Client: My target is a YCII-related domain-containing protein from Chloroflexota, possibly just one domain of it.

Its sequence is: MADFPMEMDTFFICFSRKGPIWTGEPSPELEERQKRHVEYLGKLRADGKTIVSGPVEDPTGNLRGVTIFKTATIEEAKALIAQDPHVKIGHLVAEIMPWWVGKGYLQGKED

The starting design, an 82-residue minibinder, is: MSEKEMVELMEKLNMESKKLAYKLVDMRIDVRFKYGVYDNEKTAEIIYKLLSPEEKKVLEEIEKKLGMSMEELLDFVRFYYQ

A model of the two together, with the target as the first chain:
């Protein structure tokens, strides 16, 4: 017997992983880029492009964070994350895929 | 805490302090999974024991400059350095 159909919202989930030039060694350049990265994530959220960004505790340490995009298309989300200072130079690599949840289940409100 | 507020707090730190803050991100991950500990108090205790005497001095300076306990700092740096 089929379950009740549920209206779904489509978001784009972005996994940020260590990229090819990722380093565990801090430098003034990395810290300046980290500042710009944090500012960019804030801009995306303020502009209504993302709902949330947050860290992930992957036991391998390779997956660093998740961002949930609410853009109309995956191509828009890909274009936006490509402009992240860390993604641009390869410190992080972004993987984006559609992510479905029941309509209204994930709200873009701040607590 | 907003992204702007996080940046403002981190700008209070010199490079030596930022190096330790960055190191604490992966130390938190490693300690939690290596020892099977998710309690922040225990995680902080284990990390503290692993720090060198020089790093403990740097940690004290970070705590003073940011007005945070070590437990708060571990959460803060994890959010900041994603």
């Amino acid at each position: 017997m089929a379950d009740f159909p549920m209206e779904m919202d489509t978001f784009f989930i972005c996994f940020s992983r260590k990229g090819p030039i990722w380093t565990g060694e801090p430098s003034p350049e990395l810290e300046e880029r980290q500042k710009r990265h944090v500012e960019y994530l804030g801009k995306l959220r303020a502009d209504g492009k993302t709902i949330v960004s947050g860290p992930v505790e992957d036991p391998t340490g390779n997956l660093r964070g998740v961002t949930i995009f609410k853009t109309a298309t995956i191509e828009e989300a890909k274009a936006l994350i490509a402009q992240d200072p860390h993604v641009k130079i390869g410190h992080l690599v972004a993987e984006i895929m559609p992510w479905w949840v029941g309509k209204g289940y994930l709200q873009g409100k701040e607590d | 805490m907003s992204e702007k507020e996080m940046v403002e707090l981190m700008e209070k730190l010199n490079m030596e302090s930022k190096k330790l803050a960055y190191k604490l991100v992966d130390m938190r991950i490693d300690v939690r999974f290596k020892y099977g500990v998710y309690d922040n108090e225990k995680t902080a205790e284990i990390i503290y024991k692993l720090l060198s005497p020089e790093e403990k001095k740097v940690l004290e300076e970070i705590e003073k400059k940011l007005g945070m306990s070590m437990e708060e700092l571990l959460d803060f740096v994890r959010f900041y350095y994603q």

Where does it sit?

Consultant: Across a target helix carrying E31, Q34, K35, V38 and R45, a strand carrying P55, and loops around P26 and E57. The binder faces this site with its first, second and fifth helices. Every structure and outcome I describe is computed, with predicted complexes judged at their interface, and none is measured.

Client: Would R32P tighten or loosen the grip on the target?

Consultant: Neither, according to the prediction. In the binder's second helix, R32 forms a salt bridge with the target's E57. Proline makes no lasting contact, while the binder's terminal Q82 settles against target S53 and P55, perhaps compensating. The starting design stays.

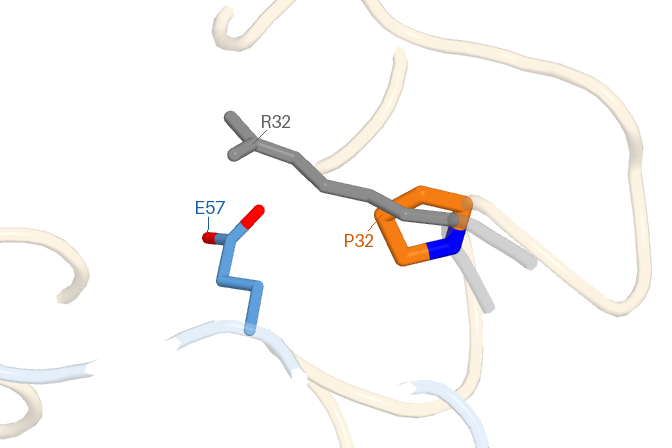
R32P beside target E57, with the old side chain in gray, the new one in orange and the target in blue. In every panel, a dashed line is a polar contact in that particular model; the text goes by what most predictions agree on, which may be fewer bonds.

Client: Summarise what I29Y does to binding.

Consultant: It enhances predicted binding. Isoleucine, also in the second helix, rests against target E57. Tyrosine reaches further along that loop, lying against P59 and G61 and hydrogen-bonding to their backbone. A ring with a polar tip plausibly suits exposed backbone, even though binder D26 loses its salt bridge to target R64. I29Y is carried forward.

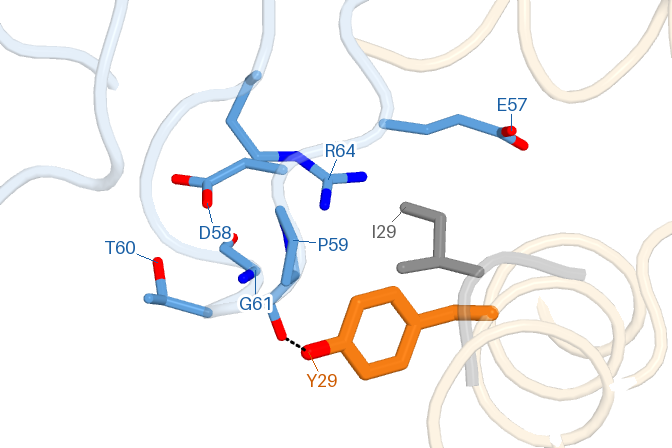
I29Y with the target's E57 to G61 and R64.

Client: True or false: E3A with Y29I would boost affinity.

Consultant: False; predicted affinity falls sharply. In the first helix, E3 lies against target V38, L41 and G42 and pairs with R45, whereas alanine reaches only V38. Isoleucine at 29 gives up the backbone hydrogen bonds and only grazes the loop, although binder D26 regains its salt bridge. Both substitutions may contribute, and neither is kept.

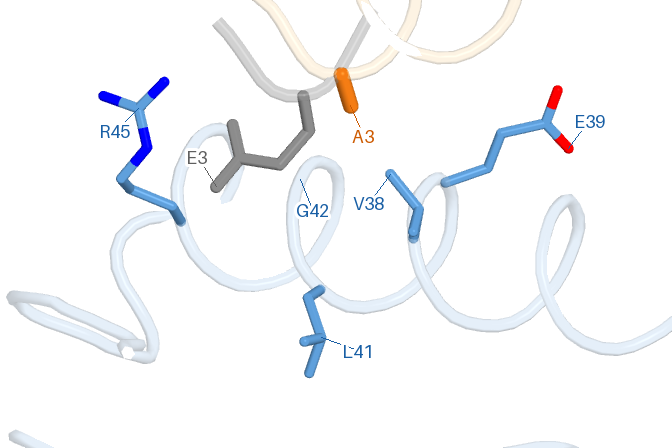
E3A with target V38, L41, G42 and R45.

Client: What is expected of M6K with R78E, relative to the best design so far?

Consultant: Binding is likely to be severely impaired. Binder M6 only brushes target V38, but R78, in the fifth helix, touches target P55 and hydrogen-bonds to the backbone of V56 and R64. Glutamate cannot donate those bonds. However, this variant cannot be placed reliably on the target, so there are no new contacts to show which substitution is responsible. Both are dropped.

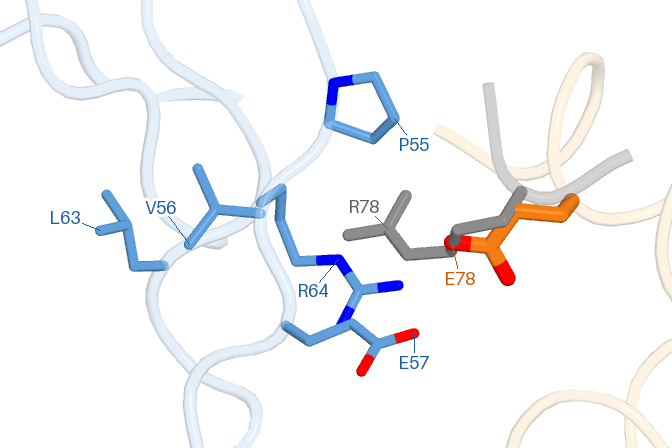
R78E with target P55, V56, E57 and R64.

Client: How's binding affected by V7S?

Consultant: Very negatively, in the model. Valine in the first helix nestles against target K35 and V38. Serine keeps K35 and hydrogen-bonds to E39, but leaves V38. Binder E3 and Y22 also lose contacts, while Q82 gains some. I infer that nonpolar cover over target V38 is worth more than the new polar bond. V7 stays.

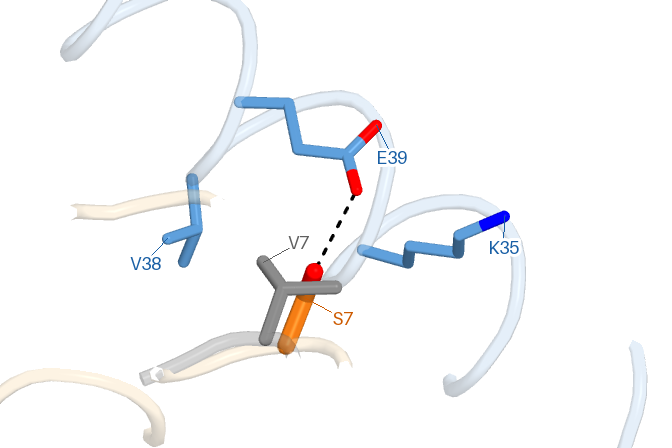
V7S with target K35, V38 and E39.

Client: Would F33H tighten or loosen the grip?

Consultant: Neither, likely; the prediction is about level. Phenylalanine in the second helix lies along target E57, D58 and P59, and the smaller histidine only skims that loop. New hydrogen bonds from binder Y29 and Q82 to the backbone of target D58 and G54, respectively, may offset the loss. F33 is retained.

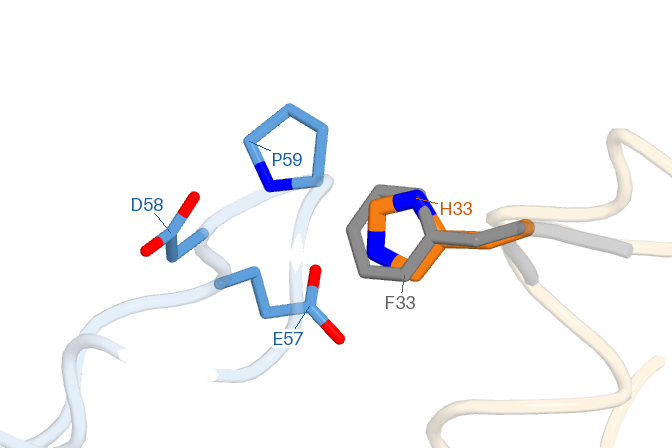
F33H with target E57, D58 and P59.

Client: Sum up the consequence of R28E.

Consultant: Reduced binding is predicted. R28, in the second helix, forms a salt bridge with target E57, and glutamate puts a negative charge beside that same acid. Turning attraction into repulsion probably explains the decline, despite extra hydrogen bonds from binder Y29 and Q82. R28 stays.

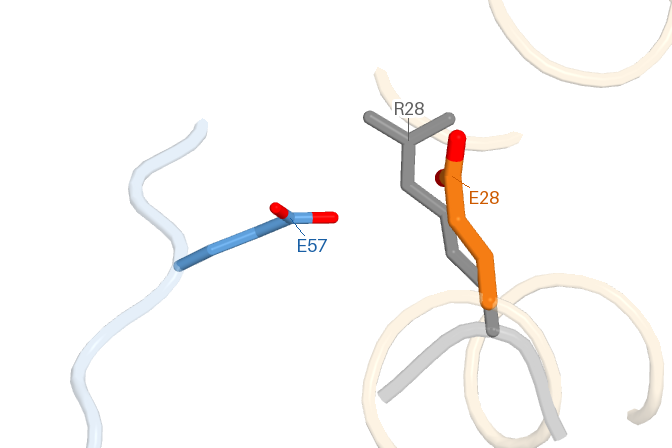
R28E with target E57.

Client: True or false: E3K with Y29H would raise affinity.

Consultant: False; computed affinity stays about level. Lysine loses the salt bridge to target R45 but still lies across V38, L41 and G42. Histidine touches target G61 and hydrogen-bonds to the backbone of D58 and P59. Each seems to preserve much of its predecessor's role, so reach may matter more than charge at position 3, though opposing effects could be cancelling. Neither is adopted.

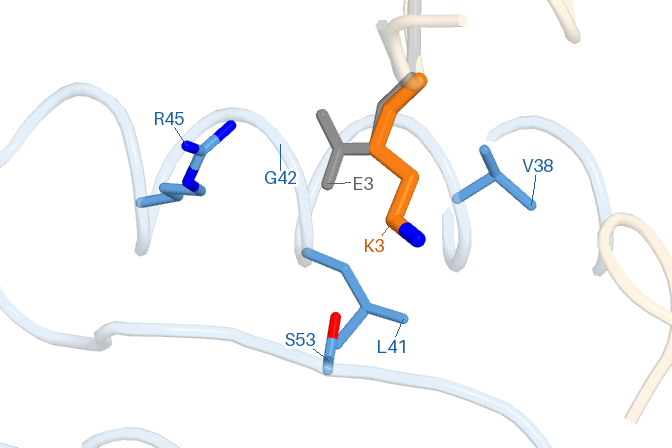
E3K with target V38, L41, G42 and R45.

Client: How should E3S with E11V compare with the best design so far?

Consultant: Binding is expected to be much weaker. Serine, like alanine earlier, keeps only target V38 and loses L41, G42 and R45. Further along the first helix, E11 leans on target K35, while valine finds no consistent partner. Both retreat from the target helix, so I cannot divide the blame. Both are discarded.

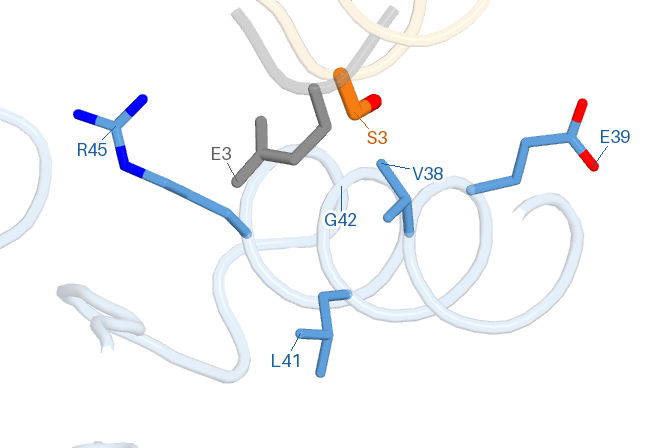
E3S with target V38, L41, G42 and R45.

Client: How does Y22R affect binding?

Consultant: Positively, by prediction. Tyrosine in the second helix touches target G24, P26 and L30 and hydrogen-bonds to the backbone of T23. Arginine keeps P26 and L30 and adds a salt bridge to E31. Its long stem and charged tip apparently suit a nonpolar patch next to an acid. Y22R joins I29Y in the best design so far.

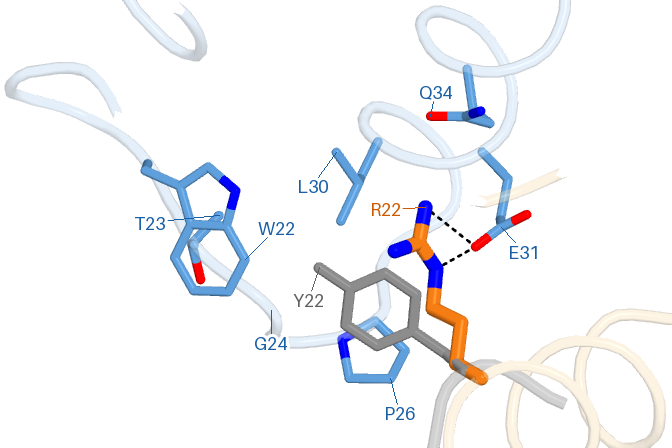
Y22R with target T23, G24, P26, L30 and E31.

Client: Would R22Q then tighten or loosen the grip?

Consultant: Loosen it, the model suggests. Glutamine still meets target P26, but loses L30 and offers E31 a neutral hydrogen bond in place of the salt bridge. Binder R78 also loses its packing against target E57. This supports the idea that length and positive charge help at position 22, and R22 stays.

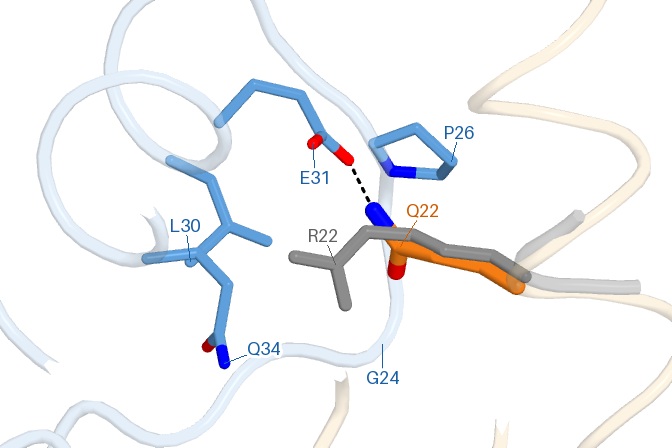
R22Q with target P26, L30 and E31.

Client: Summarise the effect of K18F with R78F.

Consultant: Modelled binding is enhanced. In the second helix, F18 rests against target E31, as lysine did. R78 by now forms a salt bridge with target E57; phenylalanine gives that up and spreads across P55, V56 and E57. A flat ring may suit this partly nonpolar stretch, but the gain belongs to the pair. Both are carried forward.

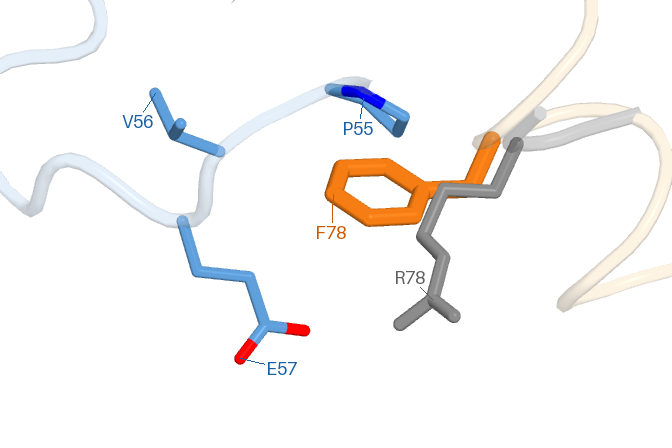
R78F with target P55, V56 and E57.

Client: True or false: Y80H would boost affinity.

Consultant: False; predicted affinity drops steeply. In the fifth helix, Y80 lays its ring against target Q34 and V38. Histidine keeps only the hydrogen bond from its own backbone to Q34. Nearby, binder Q82 loses its hold on target H37, L41 and G54. The larger ring probably both covers the helix and steadies the binder's tail. Y80 stays.

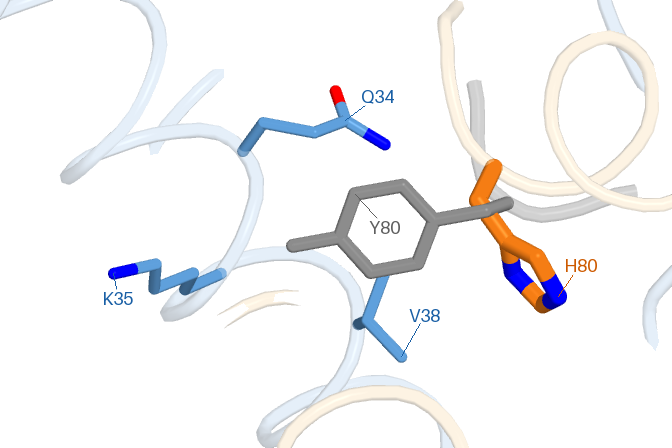
Y80H with target Q34, K35 and V38.

Client: What is the expected outcome of R32Y against the best design so far?

Consultant: Binding is predicted to be impaired. Tyrosine still touches target E57 but cannot form arginine's salt bridge, and new contacts from binder Y81 and Q82 do not appear to make up for it. Proline lost that bridge harmlessly in the starting design, so its value may depend on the surrounding substitutions. R32 is kept.

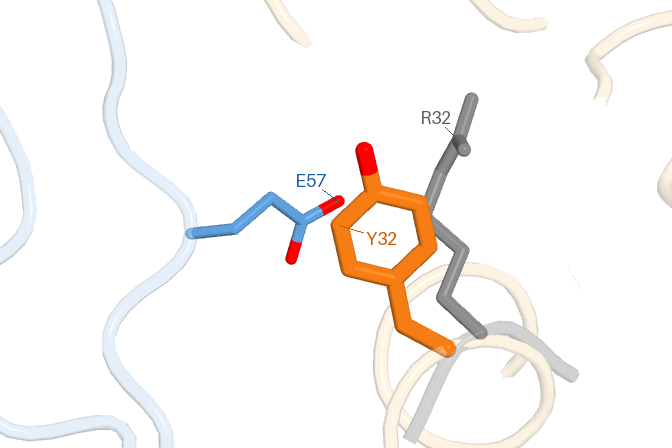
R32Y with target E57.

Client: How's binding affected by E3L with Y80W?

Consultant: Very negatively, as computed. Leucine touches target V38, E39 and G42, but misses L41 and cannot pair with R45. Tryptophan keeps tyrosine's contacts and adds target K35, while binder V7 comes off target V38. The bulkier ring might crowd that patch, or the losses at position 3 might dominate. This variant cannot separate the two, and it is set aside.

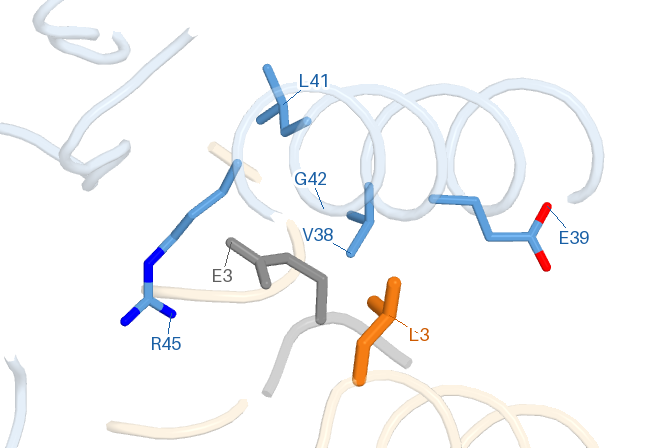
E3L with target V38, E39, L41, G42 and R45.

Client: Would R32I make the grip tighter or looser?

Consultant: Looser, in the prediction. Isoleucine stays against target E57 without a salt bridge, although binder Y29 and Y81 gain hydrogen bonds. With both an aromatic and an aliphatic replacement falling short, charge looks like arginine's useful feature in this version of the binder. R32 remains.

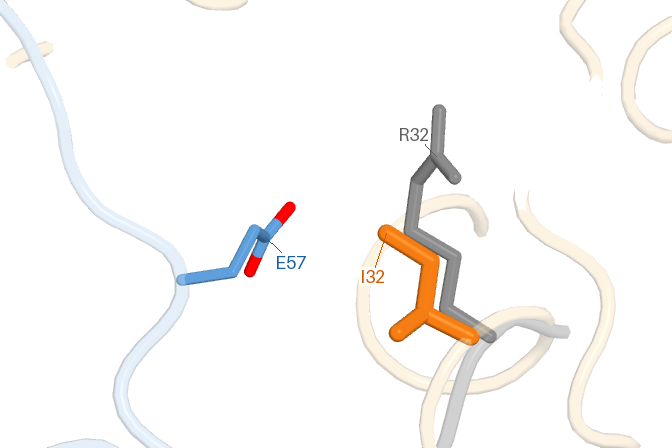
R32I with target E57.

Client: Sum up what F78K does.

Consultant: It reduces expected binding. Phenylalanine covers target P55, V56 and E57, while lysine reaches only P55 and forms no salt bridge with E57. Binder R32, Y81 and Q82 lose contacts too. Broad coverage seems more useful here than positive charge alone, though this does not tell us what K18F contributed earlier. F78 stays.

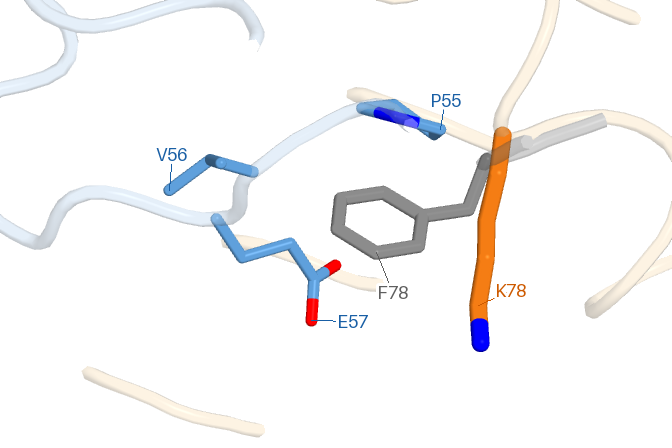
F78K with target P55, V56 and E57.

Client: Which design comes out best overall?

Consultant: The one carrying K18F, Y22R, I29Y and R78F. It is predicted to bind far better than the starting design, and its interface is modelled with confidence.

Its sequence is: MSEKEMVELMEKLNMESFKLARKLVDMRYDVRFKYGVYDNEKTAEIIYKLLSPEEKKVLEEIEKKLGMSMEELLDFVFFYYQ

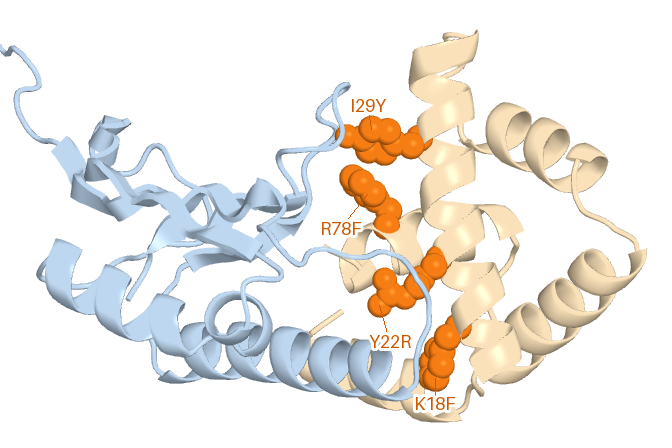
The whole final complex, with the target in pale blue, the binder in pale orange and the side chains that differ from the start as orange spheres.

Client: So what does this target want from a binder?

Consultant: The predictions favor close cover of the target helix around V38, with a small nonpolar valine at binder position 7 and tyrosine at 80. They also seem to favor a long, polar-tipped side chain at position 3, although that position never changes alone.

They favor positive charges facing the target's acids: binder R22 for E31, and binder R28 and R32 for E57. Along the target's P55 to G61 stretch, they favor rings, namely one that can hydrogen-bond at binder position 29 and phenylalanine at 78, which arrives together with F18. The hydrogen bonds from Y29 come and go, and the final model shows only its packing, so shape may matter as much. Position 33 tolerates histidine.

What they disfavor is an acid at binder position 28, uncharged replacements for R22 or R32 in the later designs, lysine at 78, and smaller polar residues at 7 or 80. Short side chains or leucine at 3, glutamate at 78 and tryptophan at 80 also deserve caution, though that evidence comes only from paired substitutions.